Mutating a nanobody against a Chloroflexota nucleotidyltransferase

The starting design is a 118-residue nanobody (VHH) modelled against a nucleotidyltransferase from Chloroflexota, or possibly one domain of it. All structures and binding effects here are computed rather than measured, and they may be mistaken.

Target sequence: MSQMNYSELLKHRDDLKRIAAKYKIREIYVIGSVARDQTSSSSDIDFLIELAEGASALGVGGFSYEAEKLLGISVDVIPSFALPGISDGQFKANIEDDAIAL

Starting design: QVQLQESGGGLVQAGGSLRLSCAASGYPVRDLPMGWYRQAPGKEREFVAAIFINGGTLYADSVKGRFTISRDNAKNTVYLQMNSLKPEDTAVYYCAAQSVDDPDIVYWGQGTQVTVSS

Structure prediction before any mutation:
Amino acid sequence: MSQMNYSELLKHRDDLKRIAAKYKIREIYVIGSVARDQTSSSSDIDFLIELAEGASALGVGGFSYEAEKLLGISVDVIPSFALPGISDGQFKANIEDDAIAL
Amino acid sequence: QVQLQESGGGLVQAGGSLRLSCAASGYPVRDLPMGWYRQAPGKEREFVAAIFINGGTLYADSVKGRFTISRDNAKNTVYLQMNSLKPEDTAVYYCAAQSVDDPDIVYWGQGTQVTVSS
């Protein structure tokens, strides 16, 4: 059984923030099942990030890669600039309701 | 060091399709965040699409639903399938790869021209 709840994720907060700074990511939010404390053994970790001015959109991929290596679990990362393009309104609303800043 | 070479640009009528290719050398494309940018005359270079190491993709709003980024790890090549092209898609398209060793470094191709006539 492989689960990452919020308490376990917090043990990695400093490392995640260090990776984020490397890619000019200003803010990391936990979203989805981890934010709702509803994880399962096959759950990905979902992050919402805010890029700082001057950051590359490709850096989302760099952050995703290093976060997966750090946590040993698949991650999905959504940059905040991509939120307007999300067509699933319920998913988008859940992000706004559930996001927890690291 | 990563070298990128784009191909597949050209002249196409509005509503048409093109497929751009970005052949990479010096590093496996599956291990780099890669993407496409474009620059129209007199405008800033803008993000178009990215494919991440885990296979996730990201698109600019202006192209979502019309463009598809993909990669072929065996050929070490990234593609941009462009459908339903519009005159505003006219630009030089650049392939880009982000260094995982130094995130301040982005490798760029030389660009390929796409012209969409109305």
């Amino acid at each position: 059984m492989s689960q990452m709840n919020y308490s376990e994720l917090l043990k990695h907060r400093d490392d995640l923030k260090r990776i984020a700074a490397k890619y000019k990511i200003r803010e990391i939010y936990v979203i989805g099942s981890v934010a709702r404390d509803q994880t399962s053994s096959s759950s990905d970790i979902d992050f919402l990030i805010e890029l700082a001015e001057g950051a590359s959109a490709l850096g989302v991929g760099g952050f995703s890669y290093e976060a997966e290596k750090l946590l040993g679990i698949s991650v999905d990362v959504i940059p905040s600039f991509a939120l307007p393009g999300i067509s699933d309104g319920q998913f988008k609303a859940n992000i706004e309701d559930d996001a927890i800043a690291l | 060091q990563v070298q990128l070479q784009e191909s597949g640009g050209g002249l196409v009528q509005a509503g048409g399709s093109l497929r751009l290719s970005c052949a990479a050398s010096g590093y496996p494309v599956r291990d780099l965040p890669m993407g496409w940018y474009r620059q129209a005359p007199g405008k800033e270079r803008e993000f178009v699409a990215a494919i991440f190491i885990n296979g996730g993709t990201l698109y600019a709003d202006s192209v979502k639903g019309r463009f598809t980024i993909s990669r072929d790890n065996a050929k070490n090549t990234v593609y941009l399938q462009m459908n339903s092209l519009k005159p505003e898609d006219t630009a030089v398209y650049y392939c880009a790869a982000q260094s995982v060793d130094d995130p301040d470094i982005v490798y760029w191709g030389q660009g390929t021209q796409v012209t969409v006539s109305s």

Numbering runs sequentially along each chain, not by an antibody scheme, and both chains have an L58.

The nanobody sits over a helical stretch of the target running from A57 to E68. In CDR1, P33 rests against target L58 and G61. In CDR2, F52 covers target V60 and G61, I53 meets target Y65, N54 hydrogen-bonds to target E68 and the V75 backbone, and the binder's L58 lies against target P79 and F81.

In CDR3, Q98 touches target L58 and hydrogen-bonds to the target G59 backbone, P103 leans on target K22 and Y23, and D104 forms a salt bridge with target K24. From the framework, Y37 meets target L58, F47 meets target A57, and K64 hydrogen-bonds to the target G85 backbone.

Each step mutates the best design so far, called the reference, and is compared with it.

1. Variant Q98->W, scored against the target, shows a large loss in predicted affinity. In CDR3, glutamine lies against target L58 and hydrogen-bonds to the G59 backbone, whereas the tryptophan variant cannot be placed reliably. The rigid indole is probably too bulky for a spot so near the target's main chain. The starting design remains the reference.

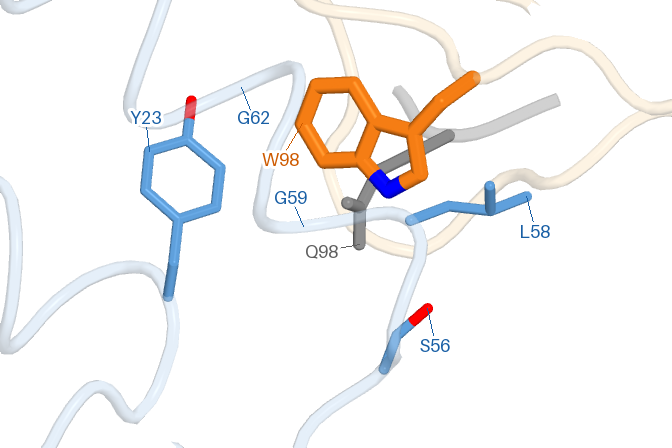
Q98->W beside target Y23, S56, L58, G59 and G62, with the old side chain gray, the new one orange and target residues blue. Only one of the repeated predictions is pictured each time, with dashes for its possible hydrogen bonds; only those that persist from model to model count as bonds in the text.

2. Applied to the reference, A97->G is predicted to favor binding. This residue at the base of CDR3 only grazes target L58, before and after, and elsewhere binder D104 loses its salt bridge to target K24. These contacts do not explain the gain, though they suggest that the salt bridge is dispensable. G97 is carried forward.

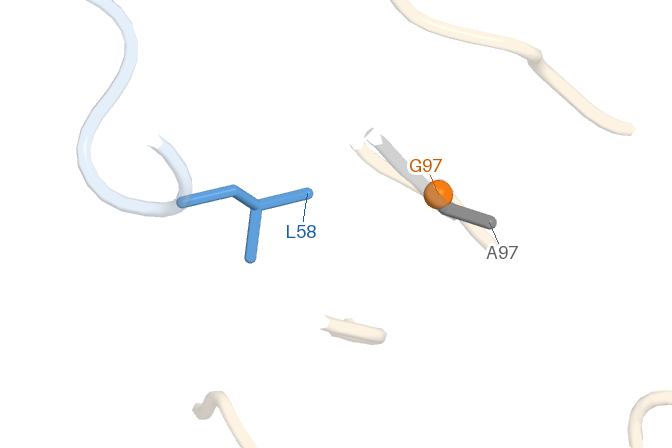
A97->G near target L58.

3. The L58->T variant probably binds the target much worse. The binder's CDR2 leucine nestles against target P79 and F81, and with threonine no dependable binding arrangement emerges. A proline ring and a phenyl ring make a greasy surface, which the shorter, partly polar threonine likely covers poorly. Leucine stays.

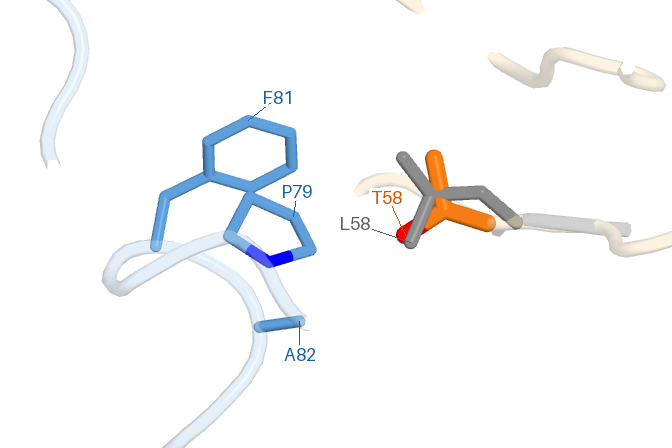
Binder L58->T with target P79, F81 and A82.

4. For Q98->Y, the computed verdict is a heavy loss. In the current reference, glutamine lies against target Y23 and L58, while the tyrosine variant's position on the target is uncertain. As with tryptophan, an aromatic ring seems a poor substitute for a slim, flexible amide, so glutamine is kept.

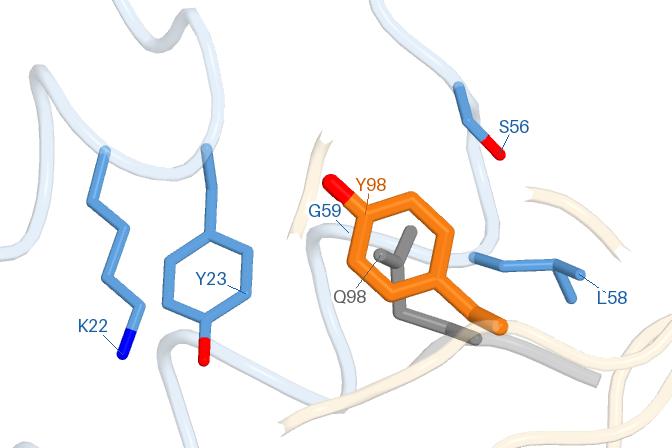
Q98->Y among target K22, Y23, S56, L58 and G59.

5. With V100->T, the binder is expected to grip the target about the same. The CDR3 valine brushes target Y23, Y65 and E66, and threonine does likewise while also skimming K22 and G62. The two side chains have nearly the same shape, and the hydroxyl apparently finds no useful partner. The reference is unchanged.

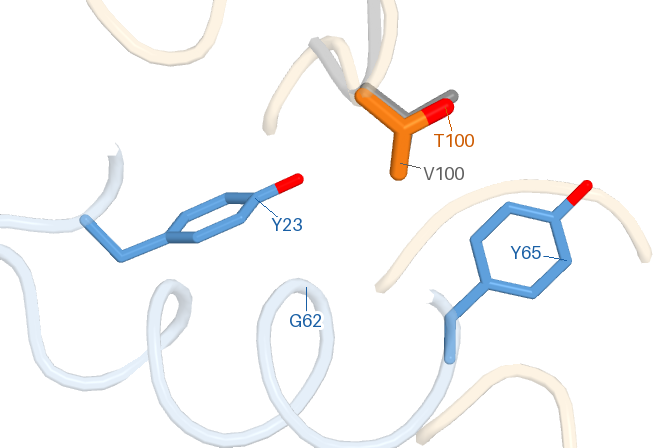
V100->T near target Y23, G62 and Y65.

6. Against the reference, A50->P likely loses on binding by a wide margin. Alanine at the start of CDR2 makes only glancing contact with target L58, and the proline variant yields no trustworthy complex. Proline restricts the backbone and removes its amide hydrogen, so it may distort the strand leading to F52. Alanine stays.

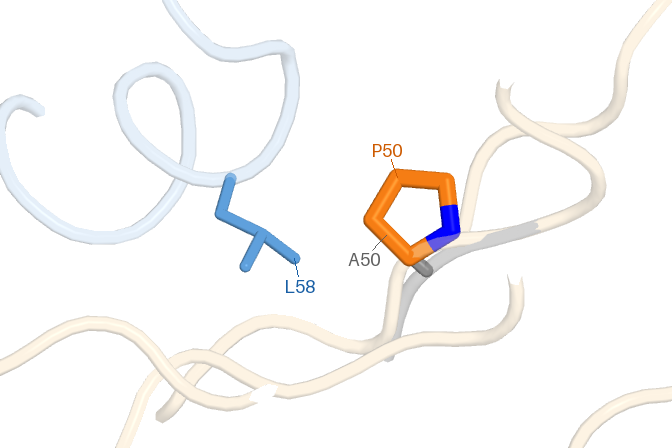
A50->P near target L58.

7. Variant S99->T brings a gain in predicted affinity. The CDR3 serine lightly touches target Y23, while threonine makes no lasting contact. Binder Y37 also loses its hydrogen bond to target S56 and its contact with target L58, and binder Q98 loses its contact with target Y23. The contacts cannot account for the gain, although a branched side chain might steady the loop. T99 joins G97 in the reference.

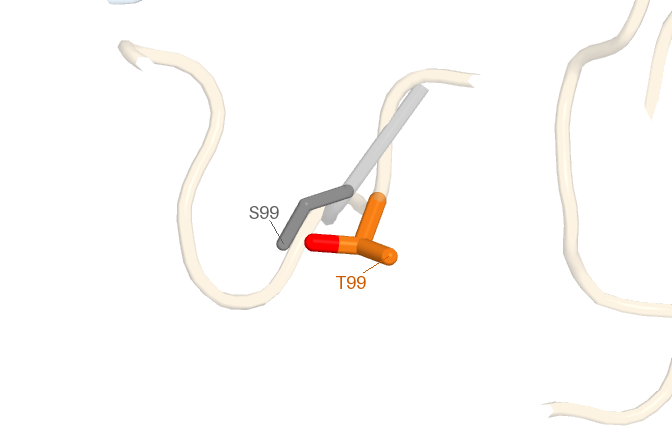
S99->T, with no target residue close enough to be drawn.

8. Applied to the reference, D104->M disfavors binding in the prediction. By now this CDR3 aspartate only skims target K22, and methionine has no consistent contact. So small a change in contacts explains little, but a long hydrophobic side chain with nothing to bury against may be a liability. Aspartate is retained.

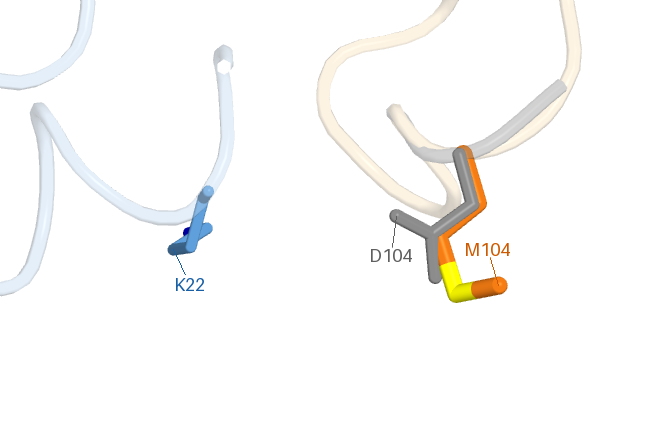
D104->M near target K22.

9. The D104->G variant probably binds about as well as the reference. Glycine also gives up the faint contact with target K22, while binder Q98 gains a hydrogen bond to target S56. Since the charge can go without a net cost, its removal alone is unlikely to explain the methionine result. The reference keeps D104.

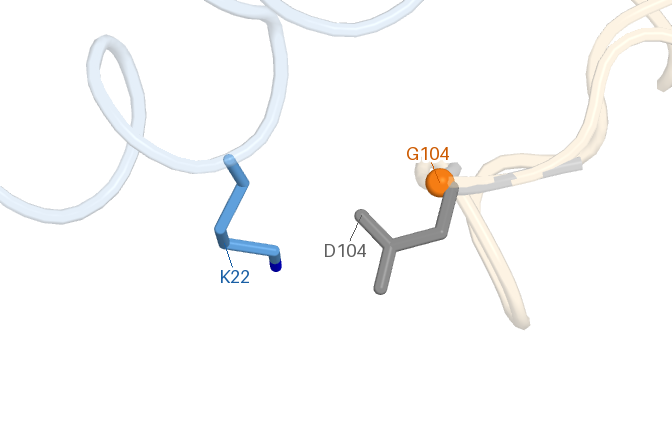
D104->G near target K22.

10. For P33->N, the computed verdict is a gain. Both side chains rest against target G61 from CDR1, and binder Y37 recovers its hydrogen bond to target S56. Glycine leaves the helix backbone exposed, which may suit a compact polar residue, and replacing proline may let the binder settle slightly differently. N33 is carried forward with G97 and T99.

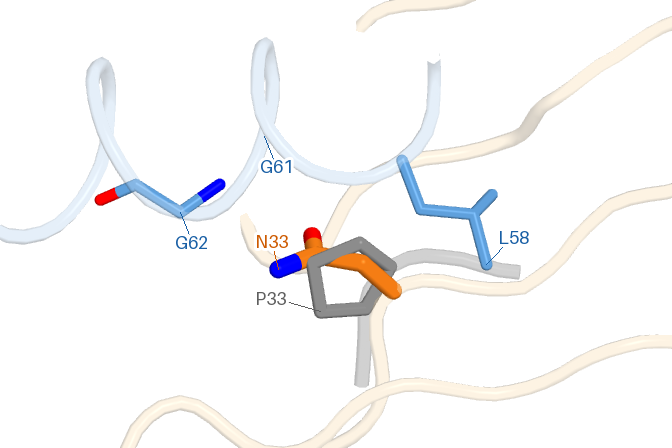
P33->N facing target L58, G61 and G62.

11. With V100->I, the modelled grip on the target is about the same. Valine now sits against target Y65, and isoleucine does too, so the extra carbon seems to add little. Together with threonine, this suggests that the position accepts several similarly branched side chains. Valine stays.

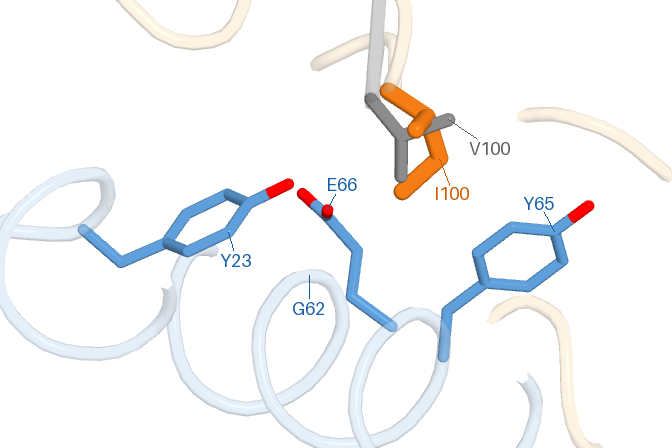
V100->I with target Y23, G62, Y65 and E66.

12. Against the reference, G97->V likely ties on binding. Like glycine, valine has only marginal contact with target L58. A larger residue is thus tolerated in this background, which argues against reading step 2 as simple relief of crowding. Glycine is kept.

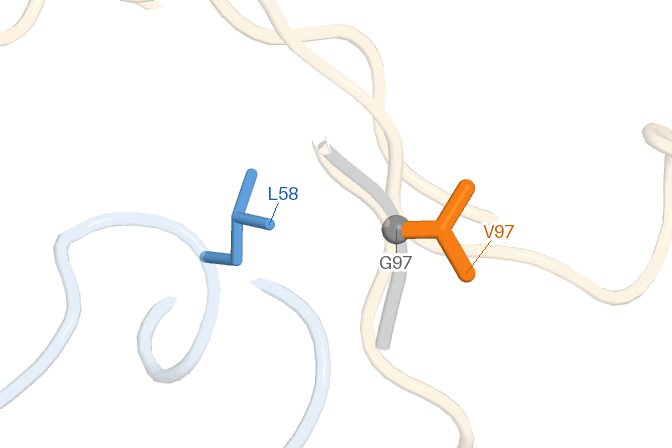
G97->V near target L58.

13. Variant N33->Y suffers a steep drop in predicted affinity. Asparagine fits against target G61, whereas the tyrosine variant finds no convincing placement. Proline and asparagine are both compact, and a large ring here probably holds the nanobody away from the helix. N33 remains.

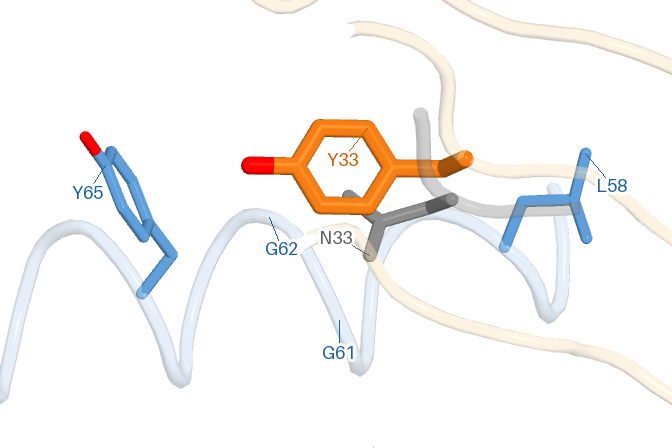
N33->Y with target L58, G61, G62 and Y65.

14. Applied to the reference, F52->N is predicted to disfavor binding strongly. The CDR2 phenylalanine spans target L58, V60 and G61, but asparagine reaches only G61. Binder N33 loses target G61, binder L58 loses target F81, and binder K64 loses its hydrogen bond to the target G85 backbone. In exchange, binder Y37 meets target L58, binder L58 meets target V60, and binder N54 hydrogen-bonds to target E68. The interface appears to shift without making up for the ring's hydrophobic coverage, and F52 stays.

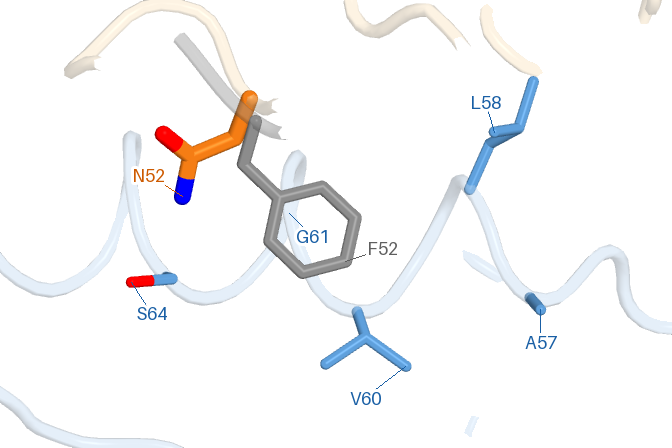
F52->N over target A57, L58, V60, G61 and S64.

15. The R30->S variant probably binds the target about equally well. Neither side chain at this CDR1 position keeps in contact with the target, which plausibly explains why removing a long, charged residue matters so little. The reference keeps arginine.

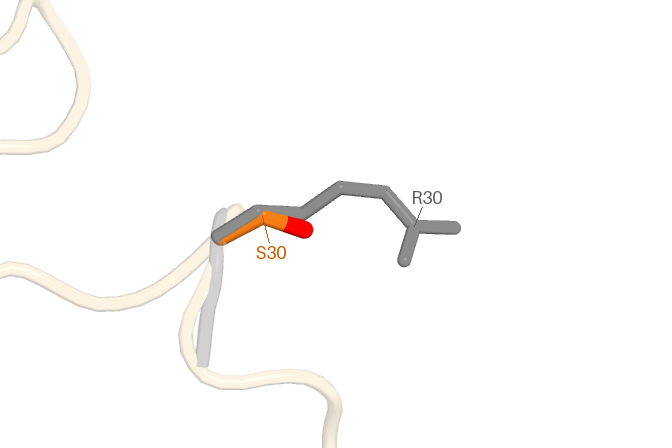
R30->S, with no target residue near enough to appear.

16. For F52->E, the computed verdict is a severe loss. Like asparagine, glutamate keeps target G61 but lets go of target L58 and V60. Since a neutral and a charged polar residue both fare badly, the missing nonpolar ring is the likely common cause. Phenylalanine is retained.

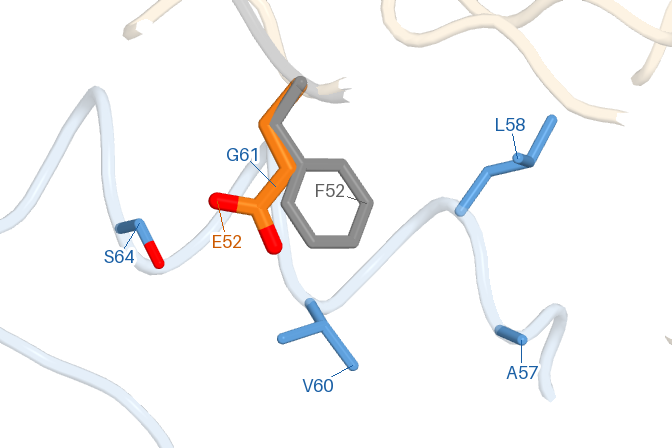
F52->E over target A57, L58, V60, G61 and S64.

17. With L58->S, the binder is expected to grip the target far more weakly. Leucine's close fit against target P79 and F81 dwindles to a light touch, and binder Y37 loses its hydrogen bond to target S56. As with threonine, a short hydroxyl side chain seems unable to cover this hydrophobic patch. Leucine stays.

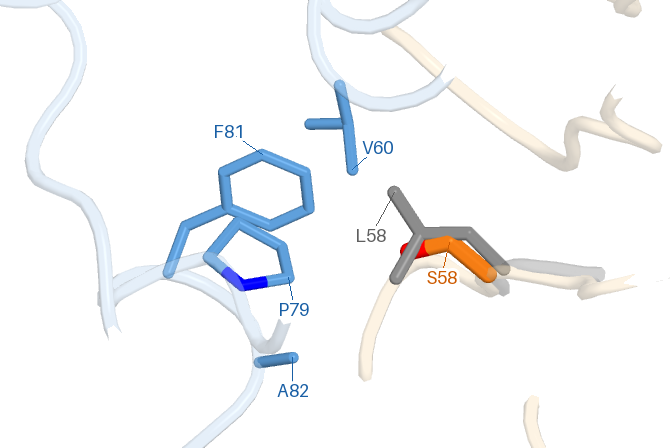
Binder L58->S with target V60, P79, F81 and A82.

The best design is the reference from step 10, carrying P33->N, A97->G and S99->T. It is predicted to bind far better than the start, and its interface is modelled with confidence.

Final design: QVQLQESGGGLVQAGGSLRLSCAASGYPVRDLNMGWYRQAPGKEREFVAAIFINGGTLYADSVKGRFTISRDNAKNTVYLQMNSLKPEDTAVYYCAGQTVDDPDIVYWGQGTQVTVSS

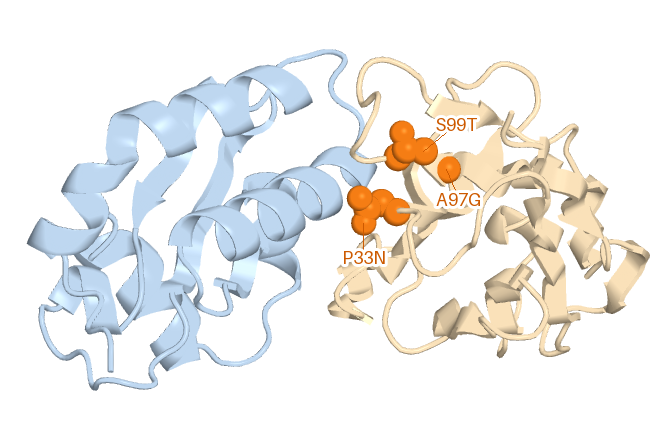
The final complex, with the target pale blue, the binder pale orange and side chains that differ from the start as orange spheres.

The predictions favor hydrophobic coverage of two target patches: a phenylalanine at binder 52 over target L58, V60 and G61, and a leucine at binder 58 against target P79 and F81. Near the glycines of the target helix, they favor modest polar side chains, with N33 against target G61 and Q98 hydrogen-bonding to the target G59 backbone. G97 and T99 also help in the predictions, for reasons the contacts leave open.

Around this core, binder I53 and V100 meet target Y65, F47 meets target A57 and F81, and P103 meets target K22 and Y23. Binder Y37 hydrogen-bonds to target S56, and K64 to the target G85 backbone. Of these supporting positions only 100 is varied, and it accepts threonine or isoleucine. Binder 30 tolerates serine, 97 valine and 104 glycine.

The predictions argue most strongly against polar replacements at binder 52 and 58, bulky aromatic rings at 33 and 98, and proline at 50, and less strongly against methionine at 104.